Engineer: The target is the acetolactate synthase small subunit from Gammaproteobacteria: MLSGKIMLVKIQASGYGRDEVKRNTEIFRGQIIDVTPSLYTVQLAGTSDKLDAFLASIRDVAKIVEVARSGVVGLSRGDKIMR

The starting antibody Fv, numbered sequentially along each chain, is: VH: EVQLVESGGGLVQPGGSLRLSCAASGFTFSYSFMNWVRQAPGKGLEWVGEIRNKADGGTTHYAESVKGRFTISRDDSKNSLYLQMNSLKTEDTAVYYCARARIFRLEGILIRRPLYPWGQGTTVTVSS VL: DIVMTQTPLSLSVTPGQPASISCKSSQSLLPNPRVTALNWVLQKPGQSPQRLIYEASKRASGVPDRFSGSGSGTDFTLKISRVEAEDVGVYYCMQYFNLYTFGQGTKLEIK

The predicted pose of the binder on its target:
Amino acid sequence: MLSGKIMLVKIQASGYGRDEVKRNTEIFRGQIIDVTPSLYTVQLAGTSDKLDAFLASIRDVAKIVEVARSGVVGLSRGDKIMR
Amino acid sequence: EVQLVESGGGLVQPGGSLRLSCAASGFTFSYSFMNWVRQAPGKGLEWVGEIRNKADGGTTHYAESVKGRFTISRDDSKNSLYLQMNSLKTEDTAVYYCARARIFRLEGILIRRPLYPWGQGTTVTVSS
Amino acid sequence: DIVMTQTPLSLSVTPGQPASISCKSSQSLLPNPRVTALNWVLQKPGQSPQRLIYEASKRASGVPDRFSGSGSGTDFTLKISRVEAEDVGVYYCMQYFNLYTFGQGTKLEIK
Repeated sequence: MLSGKIMLVKIQASGYGRDEVKRNTEIFRGQIIDVTPSLYTVQLAGTSDKLDAFLASIRDVAKIVEVARSGVVGLSRGDKIMR
Repeated sequence: EVQLVESGGGLVQPGGSLRLSCAASGFTFSYSFMNWVRQAPGKGLEWVGEIRNKADGGTTHYAESVKGRFTISRDDSKNSLYLQMNSLKTEDTAVYYCARARIFRLEGILIRRPLYPWGQGTTVTVSS
Repeated sequence: DIVMTQTPLSLSVTPGQPASISCKSSQSLLPNPRVTALNWVLQKPGQSPQRLIYEASKRASGVPDRFSGSGSGTDFTLKISRVEAEDVGVYYCMQYFNLYTFGQGTKLEIK
């Protein structure tokens, strides 16, 4: 089963924390979709485990201001068709 | 702001023992791996050892030069890192720094971040 | 253990001129899973090490544009496009792929 969610997260960070948020977004293959001097808004798609791991990767260097997640969507793997 | 402050350095004779402490503030100490790094007078930086957080088993790893003589421990309730140094040699004379390593996992793989922050250091002198 | 080897160990530079420092690892630091785990730090006289470059090529916040890092695998380079008096100190490369090890350091002086 292939499945995933989309998460949008607004993150307040400065200095070292801002560097880490930007870089960890790239490592997790997310996108920074909005930028202010103190905030990044990140869009990230993946499994719940991936989204939770991203939040854990920045929790000690940045303030997570807002989080929104979609519901789960899924498809079967390979050539199998589920309808 | 994040801060690390080392203490417990001093003068000790060869064969003696000394215990260093590192007080942490401004971050969640229990999430981090913690490290000791030393620098002998006029020499470069040398990694001494690491202790993992409890969630990753609390295990320790040491440089060969200190293995069997040094023990790293932590007390998460006191936000403190310790280095117990036994059977000290003149070669152990150095400034000792503590340093934080943030970590995270992606696809089951442990990813370490560069050491940051560093403390200001505490000096250990081993001489007769 | 991953051994880090720096060259040169000492460098004397006229202000305004470029400087280049090489670092070689005994084993590949290829992205795994997506990180080249090579760090450059500067230790100014009388100070603790401070961060300059992480992941081989990324400048830490507050580091001037004249500093740049490059390389992958086993061969890495730190460049300073125009050396200033404030750049004096000892530059260390450090791998953080498996535990931590430092290069020997490169002392930068102004002549």

Analyst: Every structure and binding effect here is computed, not measured.

Engineer: Heavy-chain Leu106 rests against target Ile27 and Phe28. Will L106I let the binder engage more strongly?

Analyst: No, far less strongly, by prediction. No reliable pose emerges. Both residues are hydrophobic, so branching nearer the backbone probably spoils the fit.

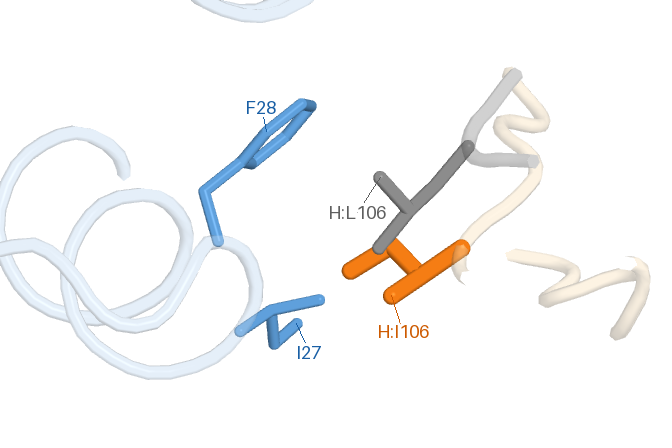
Heavy-chain L106I beside target Ile27 and Phe28, with the old side chain gray, the new one orange and target residues blue. Only one of the repeated predictions is pictured each time, with dashes for its possible hydrogen bonds; only those that persist from model to model count as bonds in the text.

Engineer: Heavy-chain Arg113 forms a salt bridge with target Glu20. Does R113L give better affinity than the reference, our best design so far?

Analyst: No, poorer predicted affinity, with an uncertain pose. Leucine cannot pair with the acid, which likely explains it.

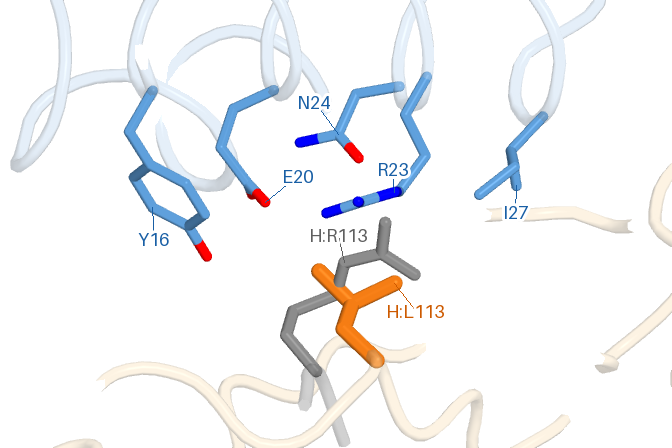
Heavy-chain R113L near target Glu20, Arg23 and Asn24.

Engineer: Light-chain Arg34 hydrogen-bonds to target Arg23 and Ile27, and touches Ile27 and the like-charged Arg29. Does R34Q strengthen or weaken the complex?

Analyst: Neither, as modelled. Glutamine keeps only the bond from its backbone to Arg23. Relief from repulsion may offset the lost contacts.

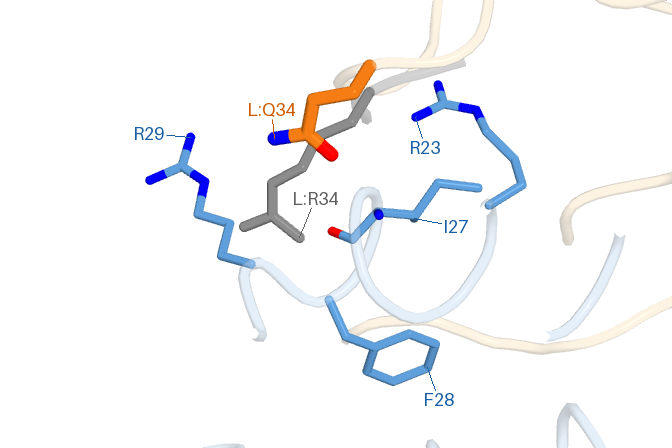
Light-chain R34Q near target Arg23, Ile27 and Arg29.

Engineer: Heavy-chain Arg102 bridges target Glu20 and Asp60, bonds to the Ser57 backbone, and touches Tyr16 and Val61. Which way does binding move with R102F?

Analyst: Downward, in the prediction, with no dependable pose. A phenyl ring presumably cannot replace those charged and polar links.

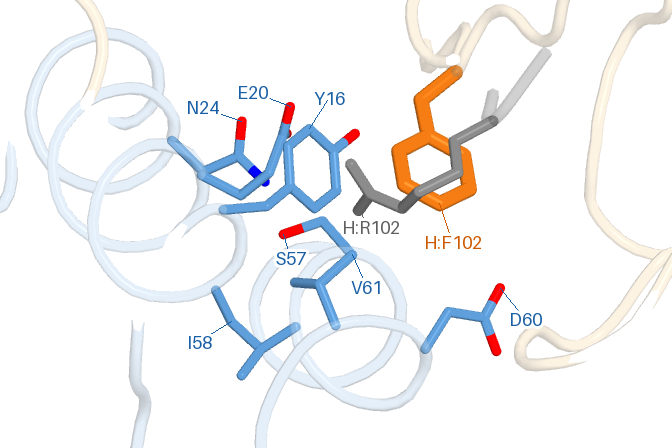
Heavy-chain R102F among target Tyr16, Glu20, Ser57 and Asp60.

Engineer: Back at light-chain Arg34, against target Ile27 and Arg29, is R34K bad news for binding?

Analyst: Yes, the prediction is very bad news, and the mutant cannot be placed confidently. Keeping the charge is evidently insufficient, but the contacts don't explain why glutamine is tolerated and lysine is not.

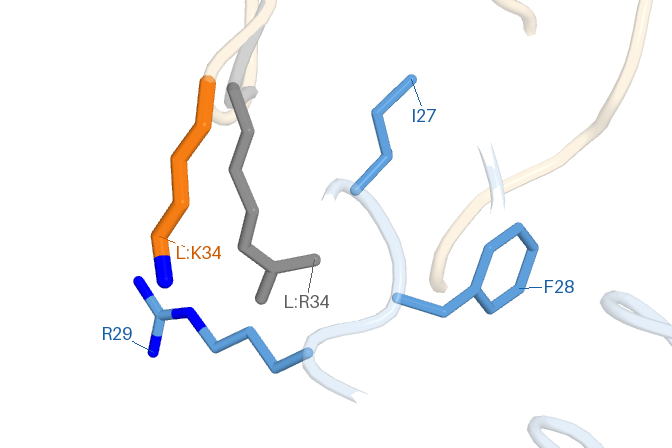
Light-chain R34K laid onto the reference pose, near target Ile27, Phe28 and Arg29.

Engineer: Light-chain Lys58 lies against the like-charged target Arg23, and light-chain Ala60 grazes target Asp19. Will K58Q with A60N tighten engagement?

Analyst: No, predicted strength is about the same. Gln58 still touches Arg23, Asn60 has no lasting contact, and heavy-chain Arg102 stops packing against target Tyr16. Removing the repulsion seems insufficient in this pairing.

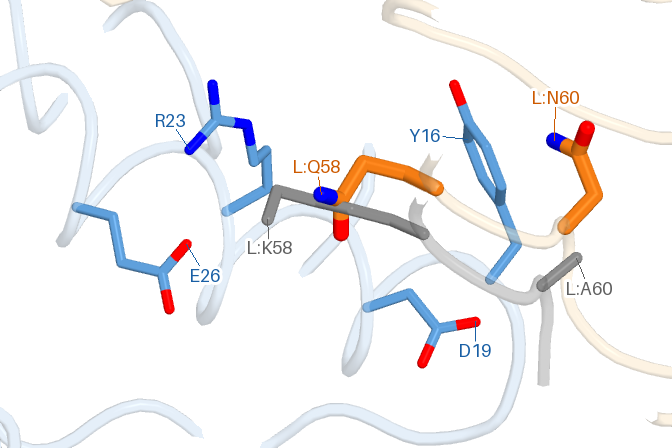
Light-chain K58Q and A60N near target Asp19 and Arg23.

Engineer: Heavy-chain Arg102 pairs with the target's acids, and light-chain Val35 touches target Ile27. Does heavy-chain R102Q with light-chain V35F improve affinity?

Analyst: No, computed affinity is far poorer, and the pose is unresolved. Lost salt bridges or crowding at Ile27 could each contribute.

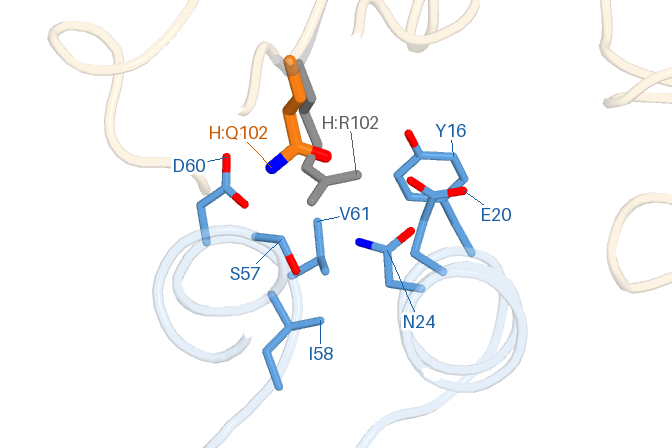
Heavy-chain R102Q laid onto the reference pose, near target Glu20 and Asp60.

Engineer: Does light-chain K58Y, replacing the lysine beside target Arg23, strengthen or weaken the complex?

Analyst: It strengthens the modelled complex and becomes the reference. Tyr58 lies against Arg23 and hydrogen-bonds to target Glu26. Hydrogen bonds also appear from heavy-chain Arg102 to target Tyr16, and from light-chain Ser61 to target Gly15 and Asp19. A neutral, polar ring probably suits a spot flanked by opposite charges.

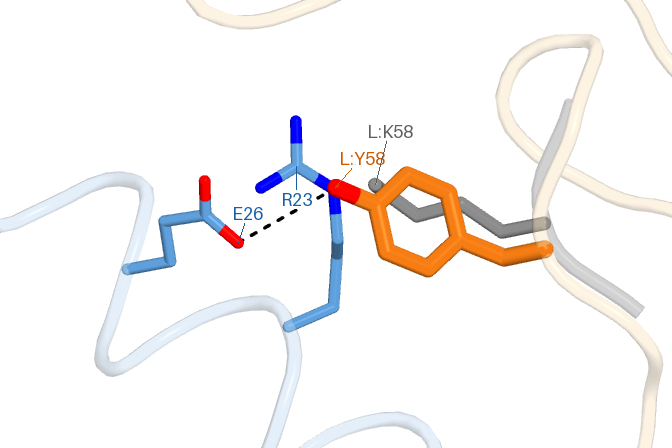
Light-chain K58Y beside target Arg23 and Glu26.

Engineer: Heavy-chain Arg105 only brushes target Phe28 and Ala53, while light-chain Tyr96 has no consistent contact. Where does binding go with R105Y plus Y96N?

Analyst: Upward, by prediction, so both carry forward. Neither position gains contacts. Light-chain Tyr58 now hydrogen-bonds to target Arg23, while light-chain Arg34 and Glu55 lose some packing. This doesn't clearly explain the gain, and neither substitution can take sole credit.

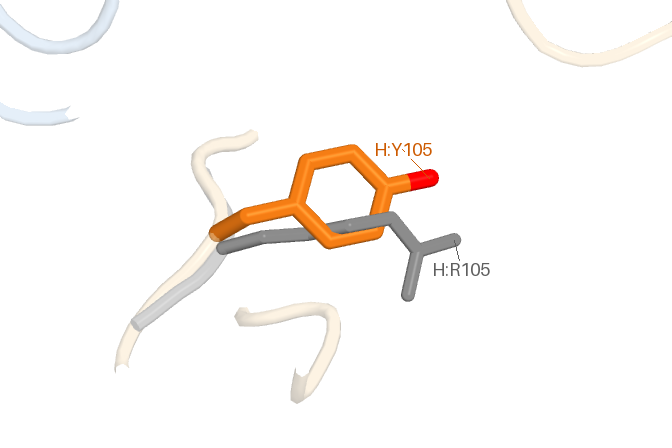
Heavy-chain R105Y, with no target residue close enough to draw.

Engineer: Heavy-chain Leu106 covers target Ile27 and Phe28, and heavy-chain Arg113 pairs with target Glu20. Is L106Y with R113N bad news?

Analyst: Yes, expected binding is far worse, with no trustworthy pose. The hydrophobic fit and the charge pairing may both suffer, though their shares cannot be separated.

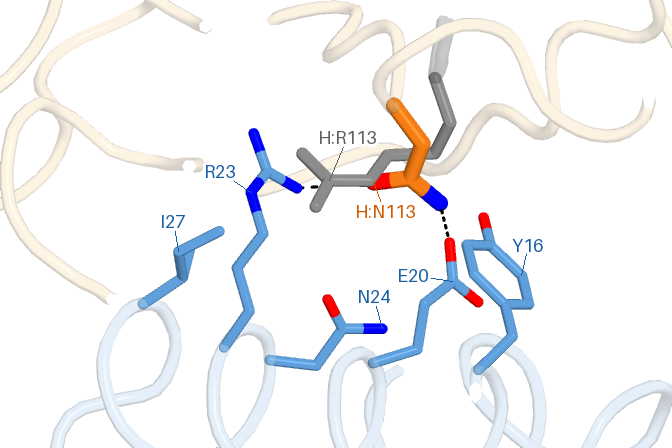
Heavy-chain R113N near target Glu20, Arg23 and Asn24.

Engineer: Light-chain Tyr54, in the framework, leans on target Arg23. Will Y54R make the binder engage more strongly?

Analyst: No, much less strongly, as computed. Arg54 still touches Arg23, and the like charges probably repel. Heavy-chain Arg102 and Phe104 also lose contacts.

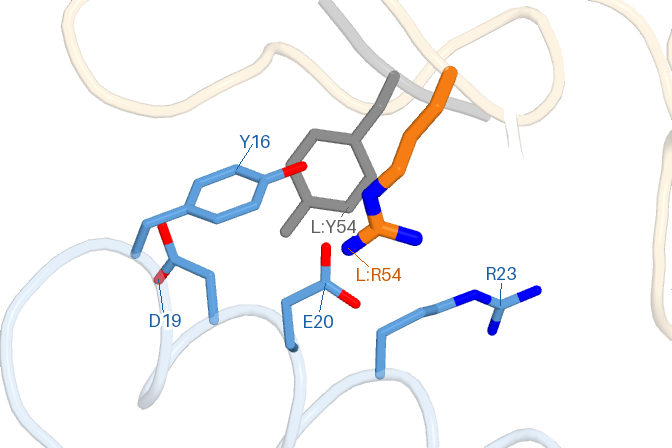
Light-chain Y54R near target Asp19 and Arg23.

Engineer: Light-chain Tyr58 touches and hydrogen-bonds to target Arg23. Does Y58E give better affinity than the reference?

Analyst: No, predicted affinity is poorer. Glu58 still touches Arg23 but loses the hydrogen bond and sits near target Glu26, which likely repels it.

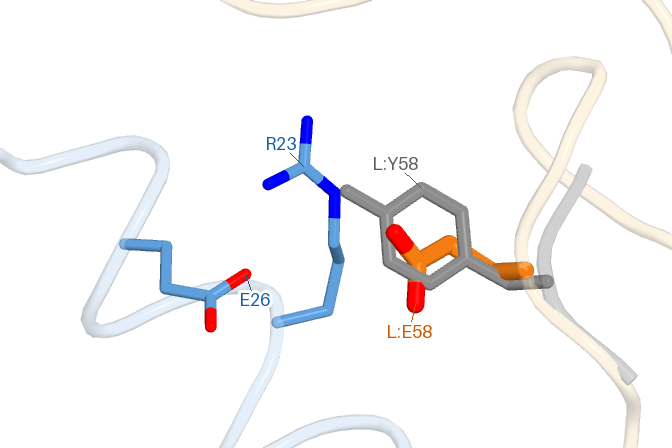
Light-chain Y58E beside target Arg23 and Glu26.

Engineer: Take that same tyrosine on target Arg23, and light-chain Ala60 skimming target Asp19. Does Y58R with A60D strengthen or weaken the complex?

Analyst: It weakens the predicted complex. Arg58 pairs with target Glu26 but meets the positive Arg23, and light-chain Asp60 just grazes target Tyr16. Light-chain Arg51 loses its salt bridge to Asp19, and some heavy-chain packing goes. Either new charge could be responsible.

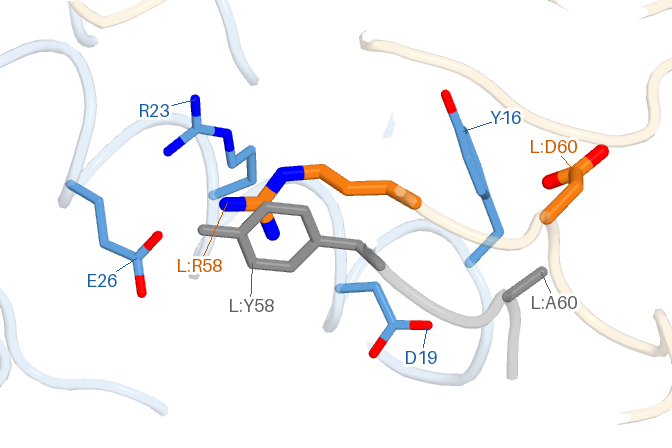
Light-chain Y58R and A60D near target Tyr16, Asp19, Arg23 and Glu26.

Engineer: Light-chain Asn32 makes no regular contact with the target. Which direction does binding take with N32H?

Analyst: Upward, as modelled, and this mutant becomes the reference. His32 makes no regular contact either, though light-chain Glu55 regains its packing against target Arg23. An indirect effect on loop shape is possible.

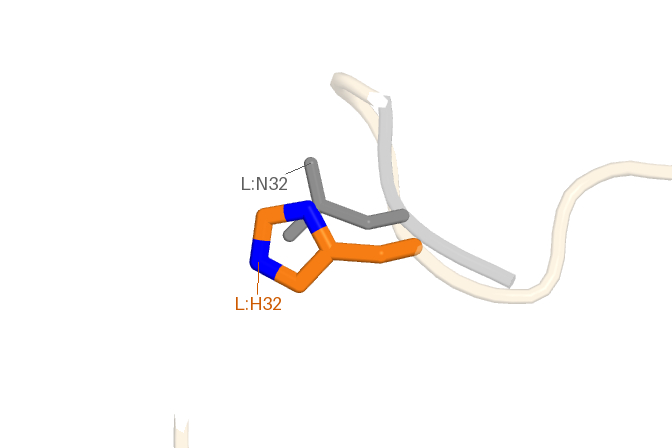
Light-chain N32H, with no target residue close enough to draw.

Engineer: Light-chain Asn96 also lacks a stable target contact. Is N96S bad news for binding?

Analyst: Yes, predicted binding falls. Ser96 likewise stays off the target, but heavy-chain Arg102 and Tyr116 both lose packing against target Tyr16. Position 96 may help support the heavy-chain loop.

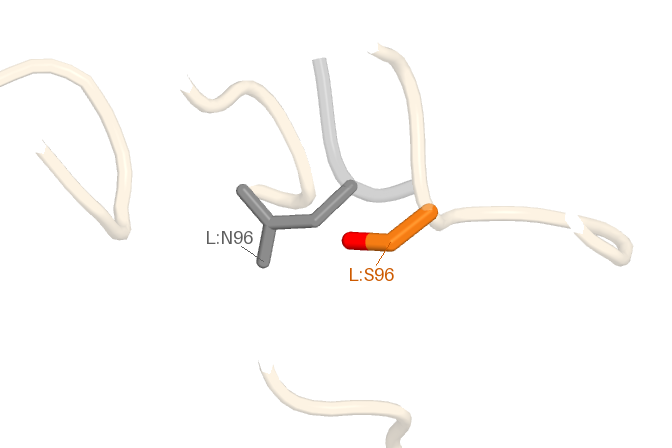
Light-chain N96S, with no target residue within drawing range.

Engineer: Heavy-chain Tyr31 sits against target Arg59 and Asp60. Will Y31K give stronger engagement?

Analyst: No, it is expected to bind about as strongly, so the reference stands. Lys31 holds no persistent contact, suggesting that the tyrosine's packing adds little.

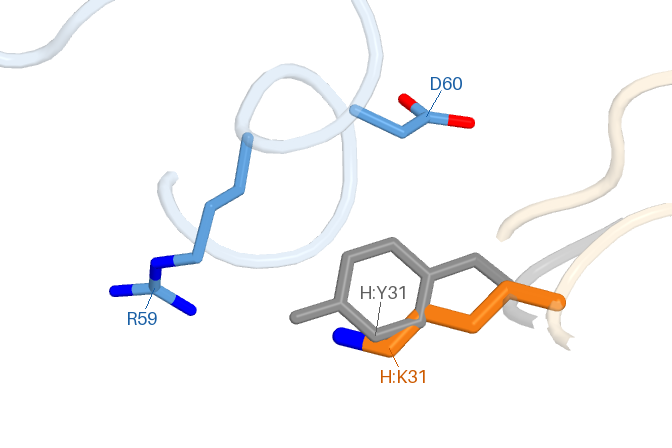
Heavy-chain Y31K near target Arg59 and Asp60.

Engineer: Heavy-chain Arg113 pairs with target Glu20, and light-chain Arg34 contacts target Arg23, Ile27 and Arg29. Does R113M with R34W improve affinity?

Analyst: No, computed affinity is far poorer, without a convincing pose. Methionine cannot form the salt bridge and tryptophan may be too bulky, but their effects are not separated.

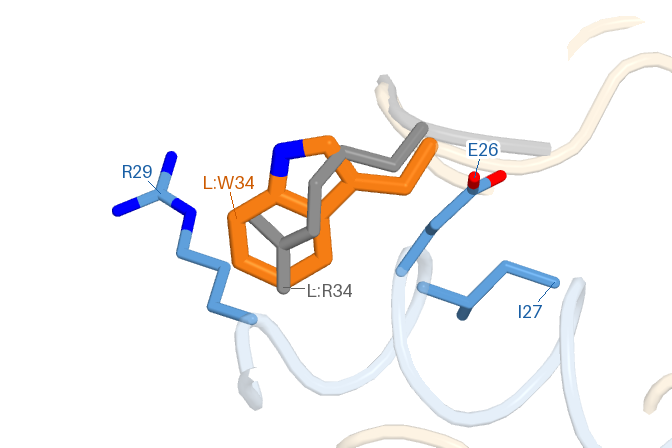
Light-chain R34W laid onto the reference pose, near target Glu26, Ile27 and Arg29.

Engineer: Which design ranks best overall?

Analyst: The one carrying heavy-chain R105Y and light-chain N32H, K58Y and Y96N. It has a confidently modelled interface and is predicted to bind far better than the start: VH: EVQLVESGGGLVQPGGSLRLSCAASGFTFSYSFMNWVRQAPGKGLEWVGEIRNKADGGTTHYAESVKGRFTISRDDSKNSLYLQMNSLKTEDTAVYYCARARIFYLEGILIRRPLYPWGQGTTVTVSS VL: DIVMTQTPLSLSVTPGQPASISCKSSQSLLPHPRVTALNWVLQKPGQSPQRLIYEASYRASGVPDRFSGSGSGTDFTLKISRVEAEDVGVYYCMQNFNLYTFGQGTKLEIK

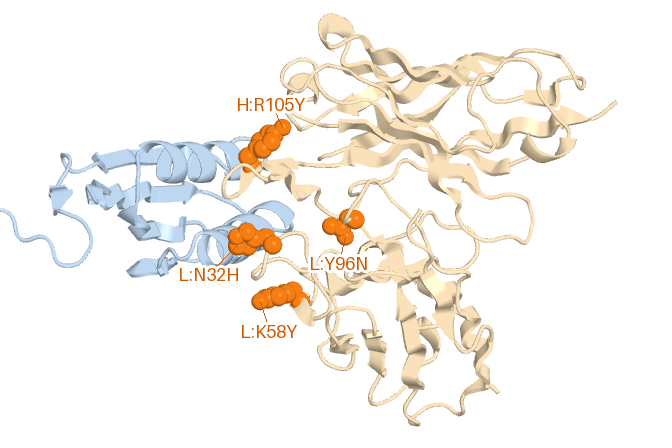
The final complex, with the target pale blue, the binder pale orange and side chains that differ from the start as orange spheres.

Engineer: What does this target want from a binder?

Analyst: On the heavy chain, the predictions favor arginines at 102 and 113 facing target Glu20, with Arg102 also reaching target Asp60. They favor leucine at 106 against target Ile27 and Phe28, while position 31 looks more forgiving.

On the light chain, they favor tyrosines at 54 and 58 around target Arg23, and arginine or glutamine at 34. Light-chain His32, and light-chain Asn96 together with heavy-chain Tyr105, are also preferred, apparently for indirect reasons.

They argue against removing the arginines that face Glu20, reshaping heavy-chain Leu106, or putting lysine at light-chain 34, arginine at light-chain 54 or either charge at light-chain 58.